# Tuning a nanobody against a ribonuclease P protein

The target is the ribonuclease P protein component from unclassified Gammaproteobacteria.

Target sequence: MSLRRAGPRDASACPSSGVPGRRKRFAKQSRLDHPLEFKRVFRSSHRSVDRLFVAVARVNDKEQARLGLAISKKWVKKAVVRNRLKRQIRESFRKHQTQLAGLDIVVMTNRAPGQPSNKQISESLQNHWLTLLKKCEQSSSQ

Starting nanobody, numbered sequentially along the chain: QVQLQESGGGLVQAGGSLRLSCAASGNIEDLLYVGWYRQAPGKEREFVAAIFADGLTDYADSVKGRFTISRDNAKNTVYLQMNSLKPEDTAVYYCASLETGYWGQGTQVTVSS

In silico complex, binder last:
């Protein structure tokens, strides 16, 4: 299976930080963008599942969290809906990125999620982050 | 929702072969990924092999060349053919998809020396 690279180009939305060459935190260092990286995460047994999303995590050897997205065209047919979900997932990830340090995470849509509100999506993602942190912490201590 | 059921475990001598089955209750072609994992007593569950929806496969280094994963869409089943078995292959074997994220009861494989 060929997984699509996460993280669009974002030149239009950059904040005015004033430092040349600075990139958005998510776009480069926090992105899983190679098929082999997705494959390594998929090997992990650390998973969190609810009606909206499936999230899988593996412990990485880096000091920061990384995120990959696999938003299914089969279950989410309209591109505008897929892009909105990607944005909301990335925003939630950024908010929790310090807590998630040391994890590579892939988030996928589950089947037929209906039309969840932004609040339902945000709460679902928060629960996934917490669950993955607990599972990866418990597994590492063994 | 697709459910997966493991079977085909048993007792076998080192050097022997065994074929595990992962039967799906729904359409197995709908799954992006079906993976086999194993857990020996006192150890963490570890990755063994996987097959993706597009037919690509992935194997842990410890099993490459000995194990083969395959999918039979007509039987709605993923198989793990395990050849040249070693005592260190002894474990409970589980199959799982990404979309469900939960573990079944597994099937015991015991390789005697």
């Amino acid at each position: 299976m060929s997984l699509r690279r996460a993280g669009p180009r974002d030149a239009s939305a950059c904040p005015s930080s004033g430092v040349p060459g600075r990139r958005k935190r998510f776009a480069k260092q926090s992105r899983l963008d190679h098929p082999l990286e997705f494959k390594r995460v998929f090997r992990s047994s650390h998973r969190s599942v609810d009606r909206l999303f499936v999230a899988v995590a593996r412990v990485n050897d880096k000091e920061q969290a990384r995120l990959g997205l696999a938003i299914s065209k089969k279950w989410v047919k309209k591109a505008v809906v897929r892009n909105r979900l990607k944005r909301q997932i990335r925003e939630s990830f950024r908010k929790h990125q310090t807590q998630l340090a040391g994890l590579d995470i892939v988030v996928m849509t589950n089947r037929a999620p209906g039309q969840p509100s932004n609040k339902q999506i945000s709460e679902s993602l928060q629960n996934h982050w917490l669950t993955l942190l607990k599972k990866c912490e418990q597994s590492s201590s063994q | 929702q697709v459910q997966l059921q493991e079977s085909g475990g048993g007792l076998v001598q080192a050097g022997g072969s065994l074929r595990l089955s992962c039967a799906a209750s729904g359409n197995i072609e709908d799954l992006l990924y079906v993976g086999w994992y194993r857990q020996a007593p006192g150890k963490e569950r570890e990755f063994v092999a996987a097959i993706f929806a597009d037919g690509l496969t992935d194997y842990a280094d410890s099993v490459k060349g000995r194990f083969t994963i395959s999918r039979d869409n007509a039987k709605n089943t993923v198989y793990l053919q395990m050849n040249s078995l070693k005592p260190e292959d002894t474990a409970v074997y589980y199959c799982a998809s990404l979309e469900t994220g939960y573990w079944g009861q597994g099937t015991q494989v015991t390789v005697s020396s």

All structures and binding outcomes here are computed predictions, not laboratory measurements.

## The loops around the target's F42 and R47

The first variant makes L32V and Y33R in the binder's CDR1. L32 has no stable contact, while Y33 rests on the target's F42 and hydrogen-bonds to its backbone. The predicted effect on binding is unfavorable. R33 keeps both interactions and V32 reaches the target's M108, but the binder's Y37 loses a hydrogen bond to the target's R47. Arginine may be a poor fit for a surface that is already positive.

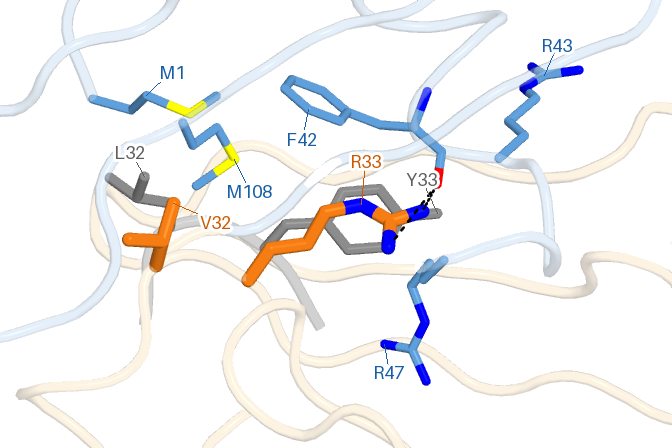
Y33R and L32V near the target's F42, R43, R47 and M108, with old side chains gray, new ones orange and target residues blue. In every panel, a dashed line is a polar contact in that particular model; the text goes by what most predictions agree on, which may be fewer bonds.

Next come D30M in CDR1 and F52D and D54P in CDR2. D30 forms a salt bridge with the target's K74, F52 lies against its M1 and F42, and D54 hydrogen-bonds to the backbone of its M1 and S2. The modelled hold loosens sharply, leaving no reliable pose. Losing the charge pair or the aromatic ring could be responsible, as could the rigid proline.

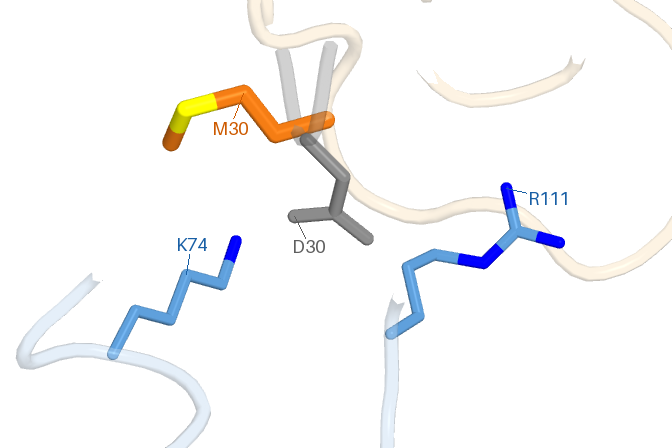
D30M beside the target's K74 and R111.

In CDR3, A96G and G101T replace residues that only graze the target's R47 and V49, respectively. The predicted verdict is a gain, and this variant becomes the template, the design that later variants build on. G96 makes no lasting contact, but T101 settles against R47 and V49, and the binder's W103 also meets R47. Threonine probably supplies packing surface that glycine lacks.

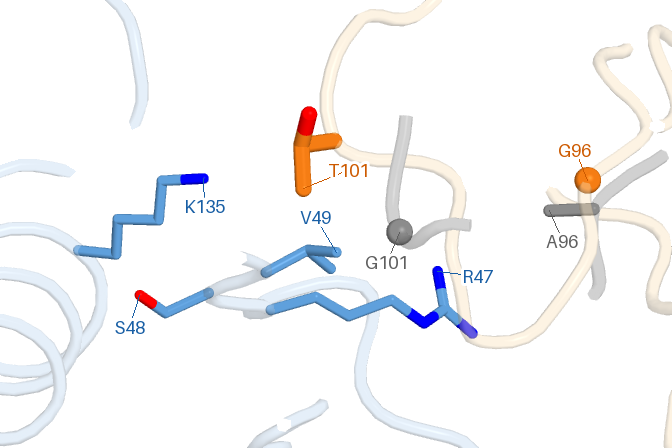
G101T and A96G near the target's R47, S48 and V49.

D30G, F52L and L98N span all three CDRs. In this template D30 only brushes the target's K74 and R111, F52 sits on its F42, and CDR3's L98 contacts its F42 and M108. Make these mutations and predicted binding falls steeply. No dependable pose emerges, plausibly because two hydrophobic partners of F42 change at once.

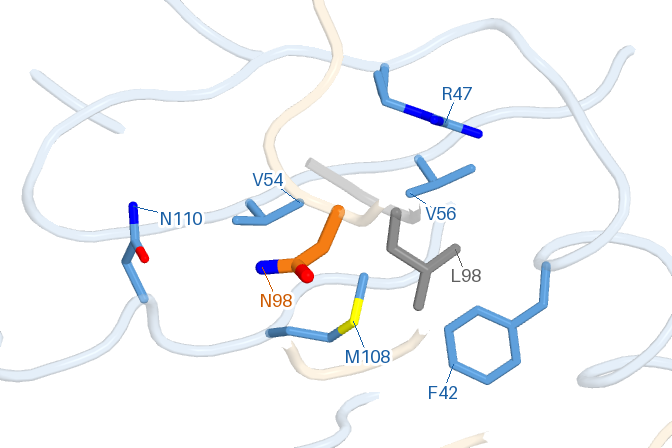
L98N among the target's F42, V56 and M108.

## CDR2, CDR3 and the target's charged side chains

D58E in CDR2 arrives with E99M in CDR3. D58 forms salt bridges with the target's K39 and R43, while E99 skims its V49, V54, N110 and R111. Looking at this pair, the computed verdict is strongly unfavorable, and the model cannot place the binder with confidence. Glutamate may be too long for position 58, though losing the charge at 99 could also matter.

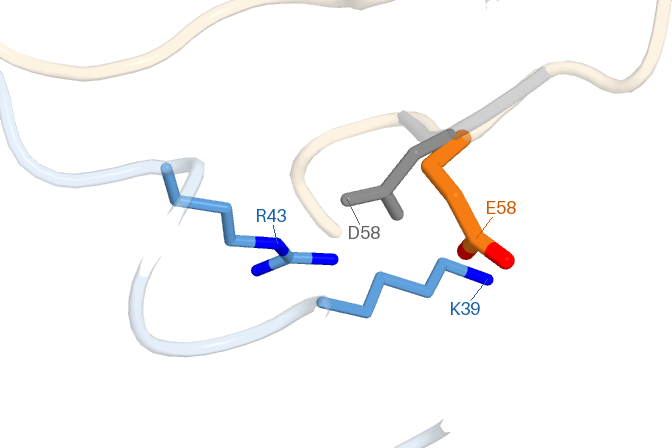
D58E, overlaid on the template's pose, with the target's K39 and R43.

A53G and L56R alter CDR2 residues with no consistent contact, while T101D replaces the threonine against the target's R47 and V49. The expected effect is unfavorable. G53 and R56 find no steady partner, whereas D101 keeps the packing and adds a salt bridge to the target's K135. An extra salt bridge does not guarantee a better design.

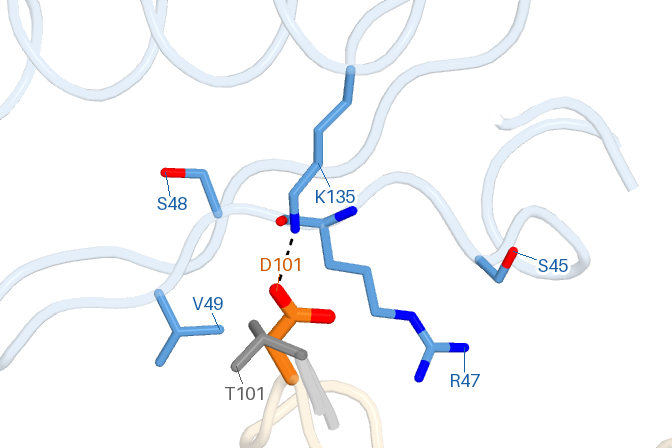
T101D with the target's R47, V49 and K135.

D58Y and T101G replace the binder residues that pair with the target's K39 and R43 and lean on its R47 and V49. The predicted grip weakens greatly, with no trustworthy pose. Tyrosine cannot form salt bridges and glycine has no side chain to pack, so both sites probably suffer.

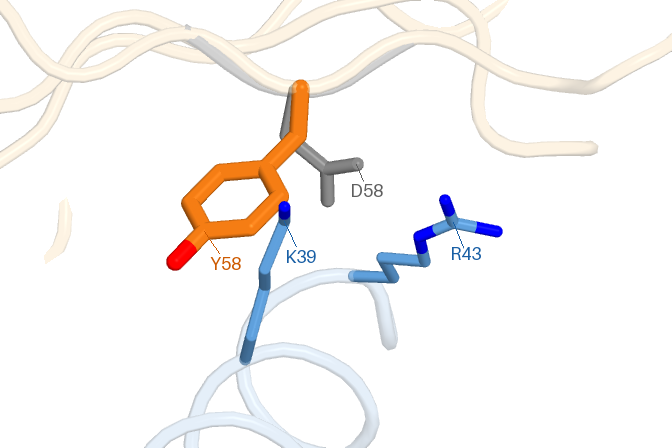
D58Y, overlaid on the template's pose, beside the target's K39 and R43.

F52L and L98D change two neighbors of the target's F42, with L98 also touching its M108. The modelled verdict is a heavy loss, and the binder's placement is uncertain. A charged aspartate is likely to be costly against these nonpolar side chains, although F52L may share the blame.

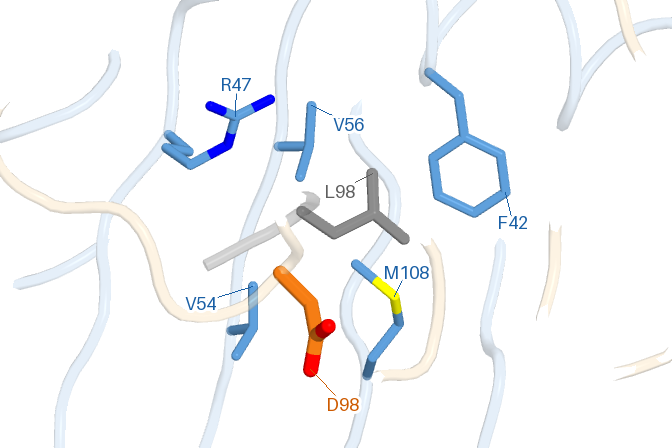
L98D facing the target's F42, V56 and M108.

S97E and T100N alter CDR3 residues that lightly touch the target's R47. With both in place, expected binding drops a long way. E97 hydrogen-bonds to R47 through the backbone but forms no salt bridge, N100 stays peripheral, and the binder's D58 loses its bridge to the target's K39. These contacts do not readily explain so large a drop.

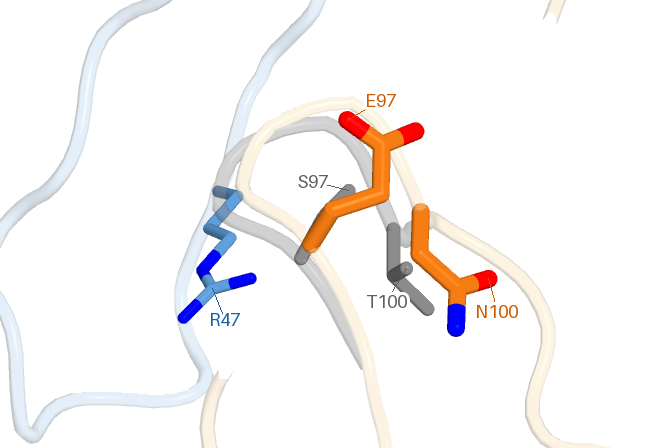
S97E and T100N beside the target's R47.

## The aromatic cluster and its neighbors

Y33W alone replaces the CDR1 tyrosine that packs against the target's F42 and bonds to its backbone. The predicted verdict is favorable, and W33 joins the template. Tryptophan keeps the packing, but the binder's positions 33 and 37 both lose hydrogen bonds to F42, and its W103 leaves the target's R47. The broader ring may cover F42 well enough to outweigh those losses.

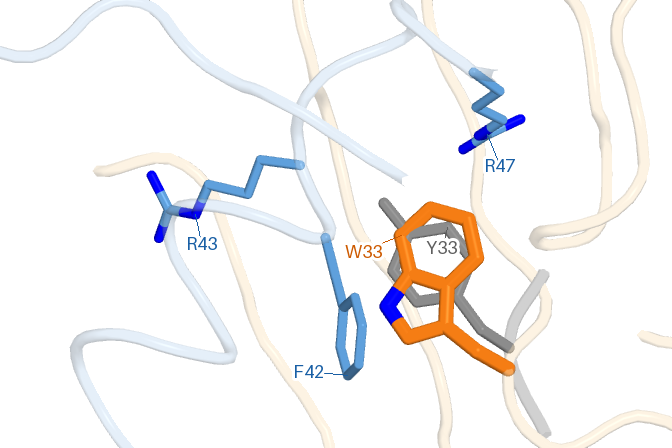
Y33W with the target's F42, R43 and R47.

F52Y, D54Y and L98F follow. F52 now touches the target's K39 and F42, D54 has no stable partner, and L98 lies against the target's F42 and M108. The computed effect is unfavorable. F98 keeps both contacts, Y52 keeps only F42, and Y54 adds nothing steady. Extra aromatic bulk evidently offers no automatic benefit here.

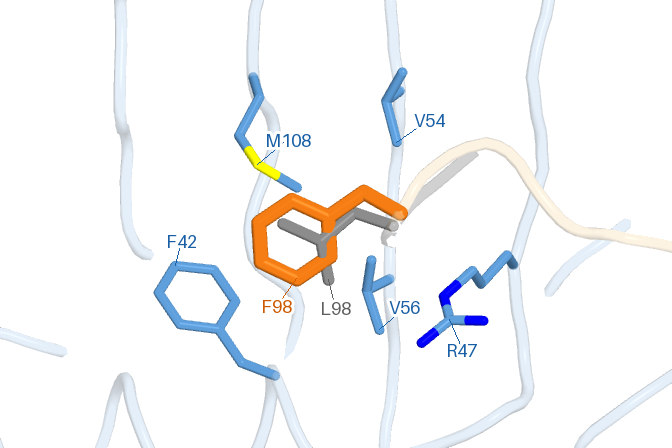
L98F among the target's F42, V56 and M108.

In CDR2, T57Y and D58Y replace a threonine that grazes the target's K39 and an aspartate that touches K39 and pairs with the target's R43. The predicted hold slackens drastically, and no convincing pose remains. Two large rings may crowd a site that suits a small acid.

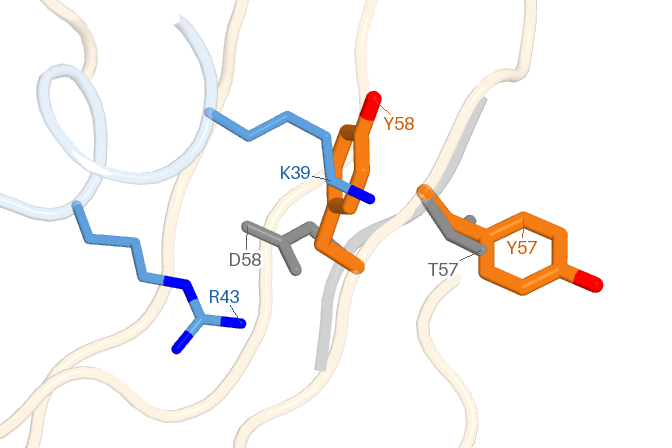
D58Y and T57Y, overlaid on the template's pose, near the target's K39 and R43.

D58K and L98I change that same aspartate and the leucine against the target's F42 and M108. The prediction is a severe loss, again without a reliable pose. Lysine would face two positive target side chains, so repulsion is a likely cause, and it obscures whether isoleucine is tolerated.

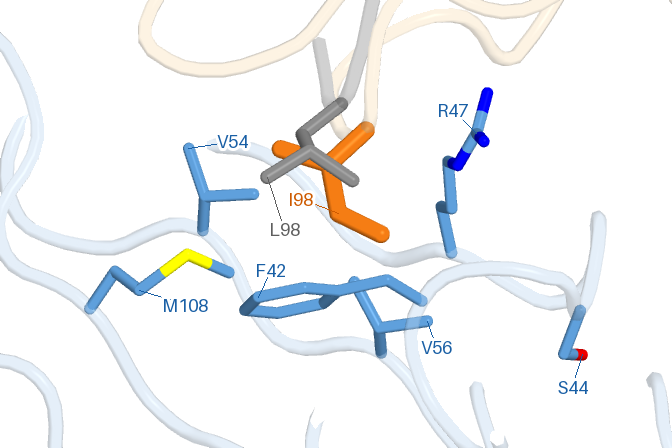
L98I, overlaid on the template's pose, with the target's F42, V56 and M108.

T101D now appears alone, at the CDR3 position resting on the target's R47 and V49. Make this mutation and modelled binding goes down. D101 keeps both contacts without forming a salt bridge, while the binder's Y37 regains its bond to the target's F42 backbone. Neutral threonine probably suits the nonpolar V49 better than an unpaired charge does.

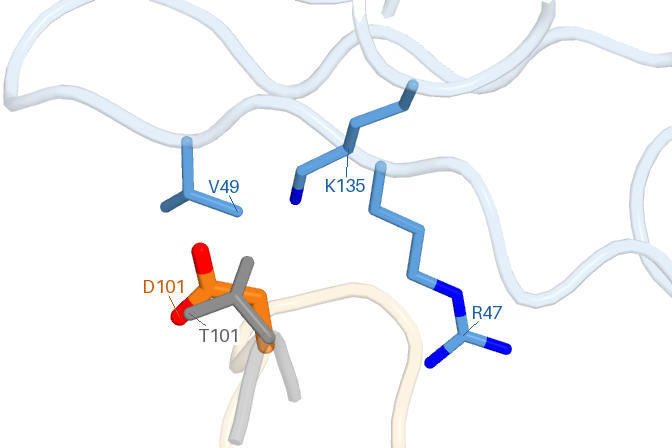
T101D near the target's R47, V49 and K135.

W33Y and T101G restore two starting residues, removing tryptophan from the target's F42 and threonine from its R47 and V49. The predicted verdict is markedly unfavorable. The binder's Y33 and Y37 recover their hydrogen bonds to F42, but G101 scarcely reaches V49. Packing seems to count for more here than those bonds.

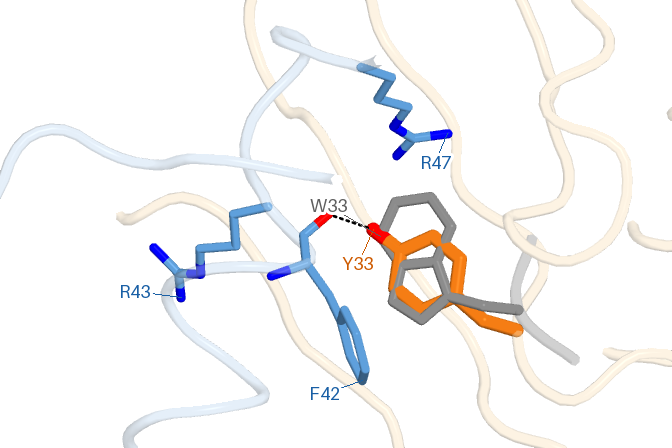
W33Y beside the target's F42, R43 and R47.

## The edges at the target's K39 and K74

E29D, L56D and G96A change one residue in each CDR. E29 brushes the target's K74, while L56 and G96 have no lasting contacts. The predicted effect is favorable, and all three enter the template. D29 makes a backbone hydrogen bond with K74, D56 forms a salt bridge with the target's K39, and A96 grazes its R47. The new charge pair is a plausible contributor, though it is never tested alone.

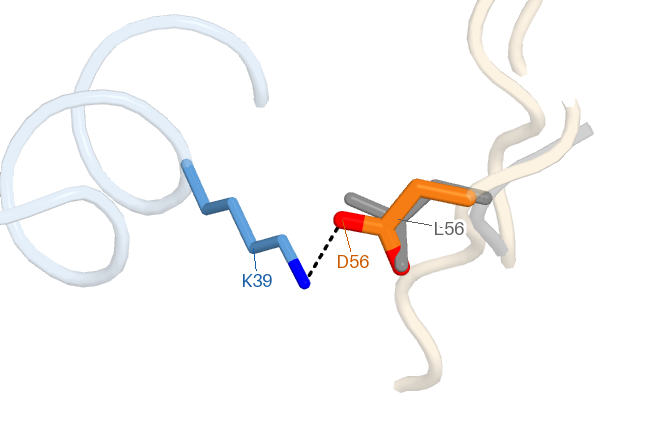
L56D beside the target's K39.

D29P and D56G replace the binder's links to the target's K74 and K39, while S97Y changes a residue whose backbone bonds to the target's R47. The computed hold weakens substantially. Both links disappear, and although Y97 keeps its bond, the neighboring L98 loses its own backbone bond to R47. Those losses probably outweigh new packing between the binder's E99 and the target's V54.

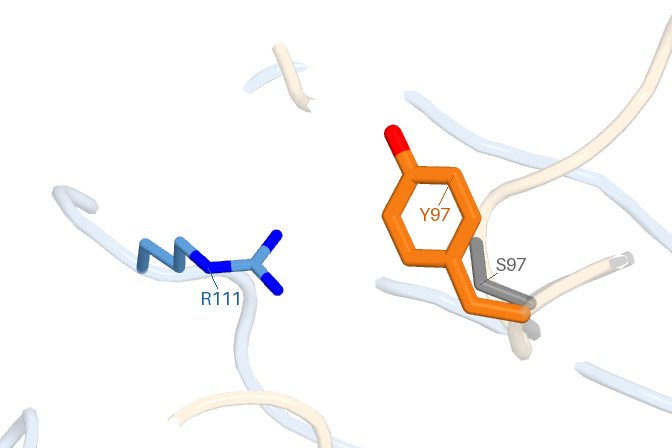
S97Y with the target's R111.

D29W changes the CDR1 residue that makes a backbone hydrogen bond with the target's K74. The predicted verdict is roughly neutral, so the template keeps D29. W29 preserves the bond, suggesting that this contact depends little on the side chain.

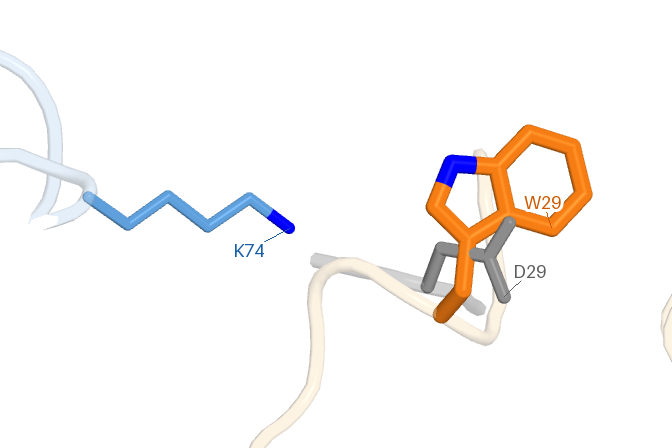
D29W next to the target's K74.

## What this target wants

The best design carries E29D, Y33W, L56D and G101T, with position 96 back at alanine. It is predicted to bind far better than the start, with a confidently modelled interface.

Final sequence: QVQLQESGGGLVQAGGSLRLSCAASGNIDDLLWVGWYRQAPGKEREFVAAIFADGDTDYADSVKGRFTISRDNAKNTVYLQMNSLKPEDTAVYYCASLETTYWGQGTQVTVSS

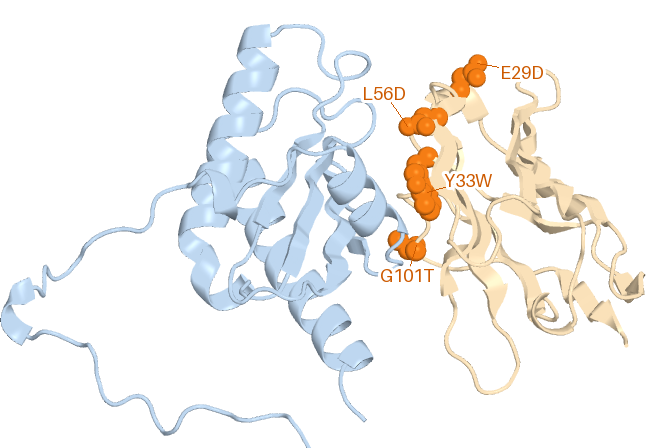
The final complex, with the target pale blue, the binder pale orange and side chains that differ from the start as orange spheres.

The predictions favor hydrophobic cover for the target's F42, supplied by the binder's W33, F52 and L98, with L98 also reaching the target's M108. Around that core they favor short acids: the binder's D30, D56 and D58 pair with the target's K74, K39 and R43, respectively.

Along the target's R47 and V49, they prefer threonine at binder position 101 over aspartate, and apparently over glycine. The backbone of binder residues 97 and 98 bonds to R47, while framework residues Y37 and F47 pack against the target's R43, and W103 against its S45. Binder position 29 accepts either aspartate or tryptophan.

The predictions argue against adding positive charge near this basic surface, making position 98 polar, or replacing F52 or D58. These warnings come from combined mutations, so individual blame is uncertain, but every variant that changes D58 loses its reliable pose.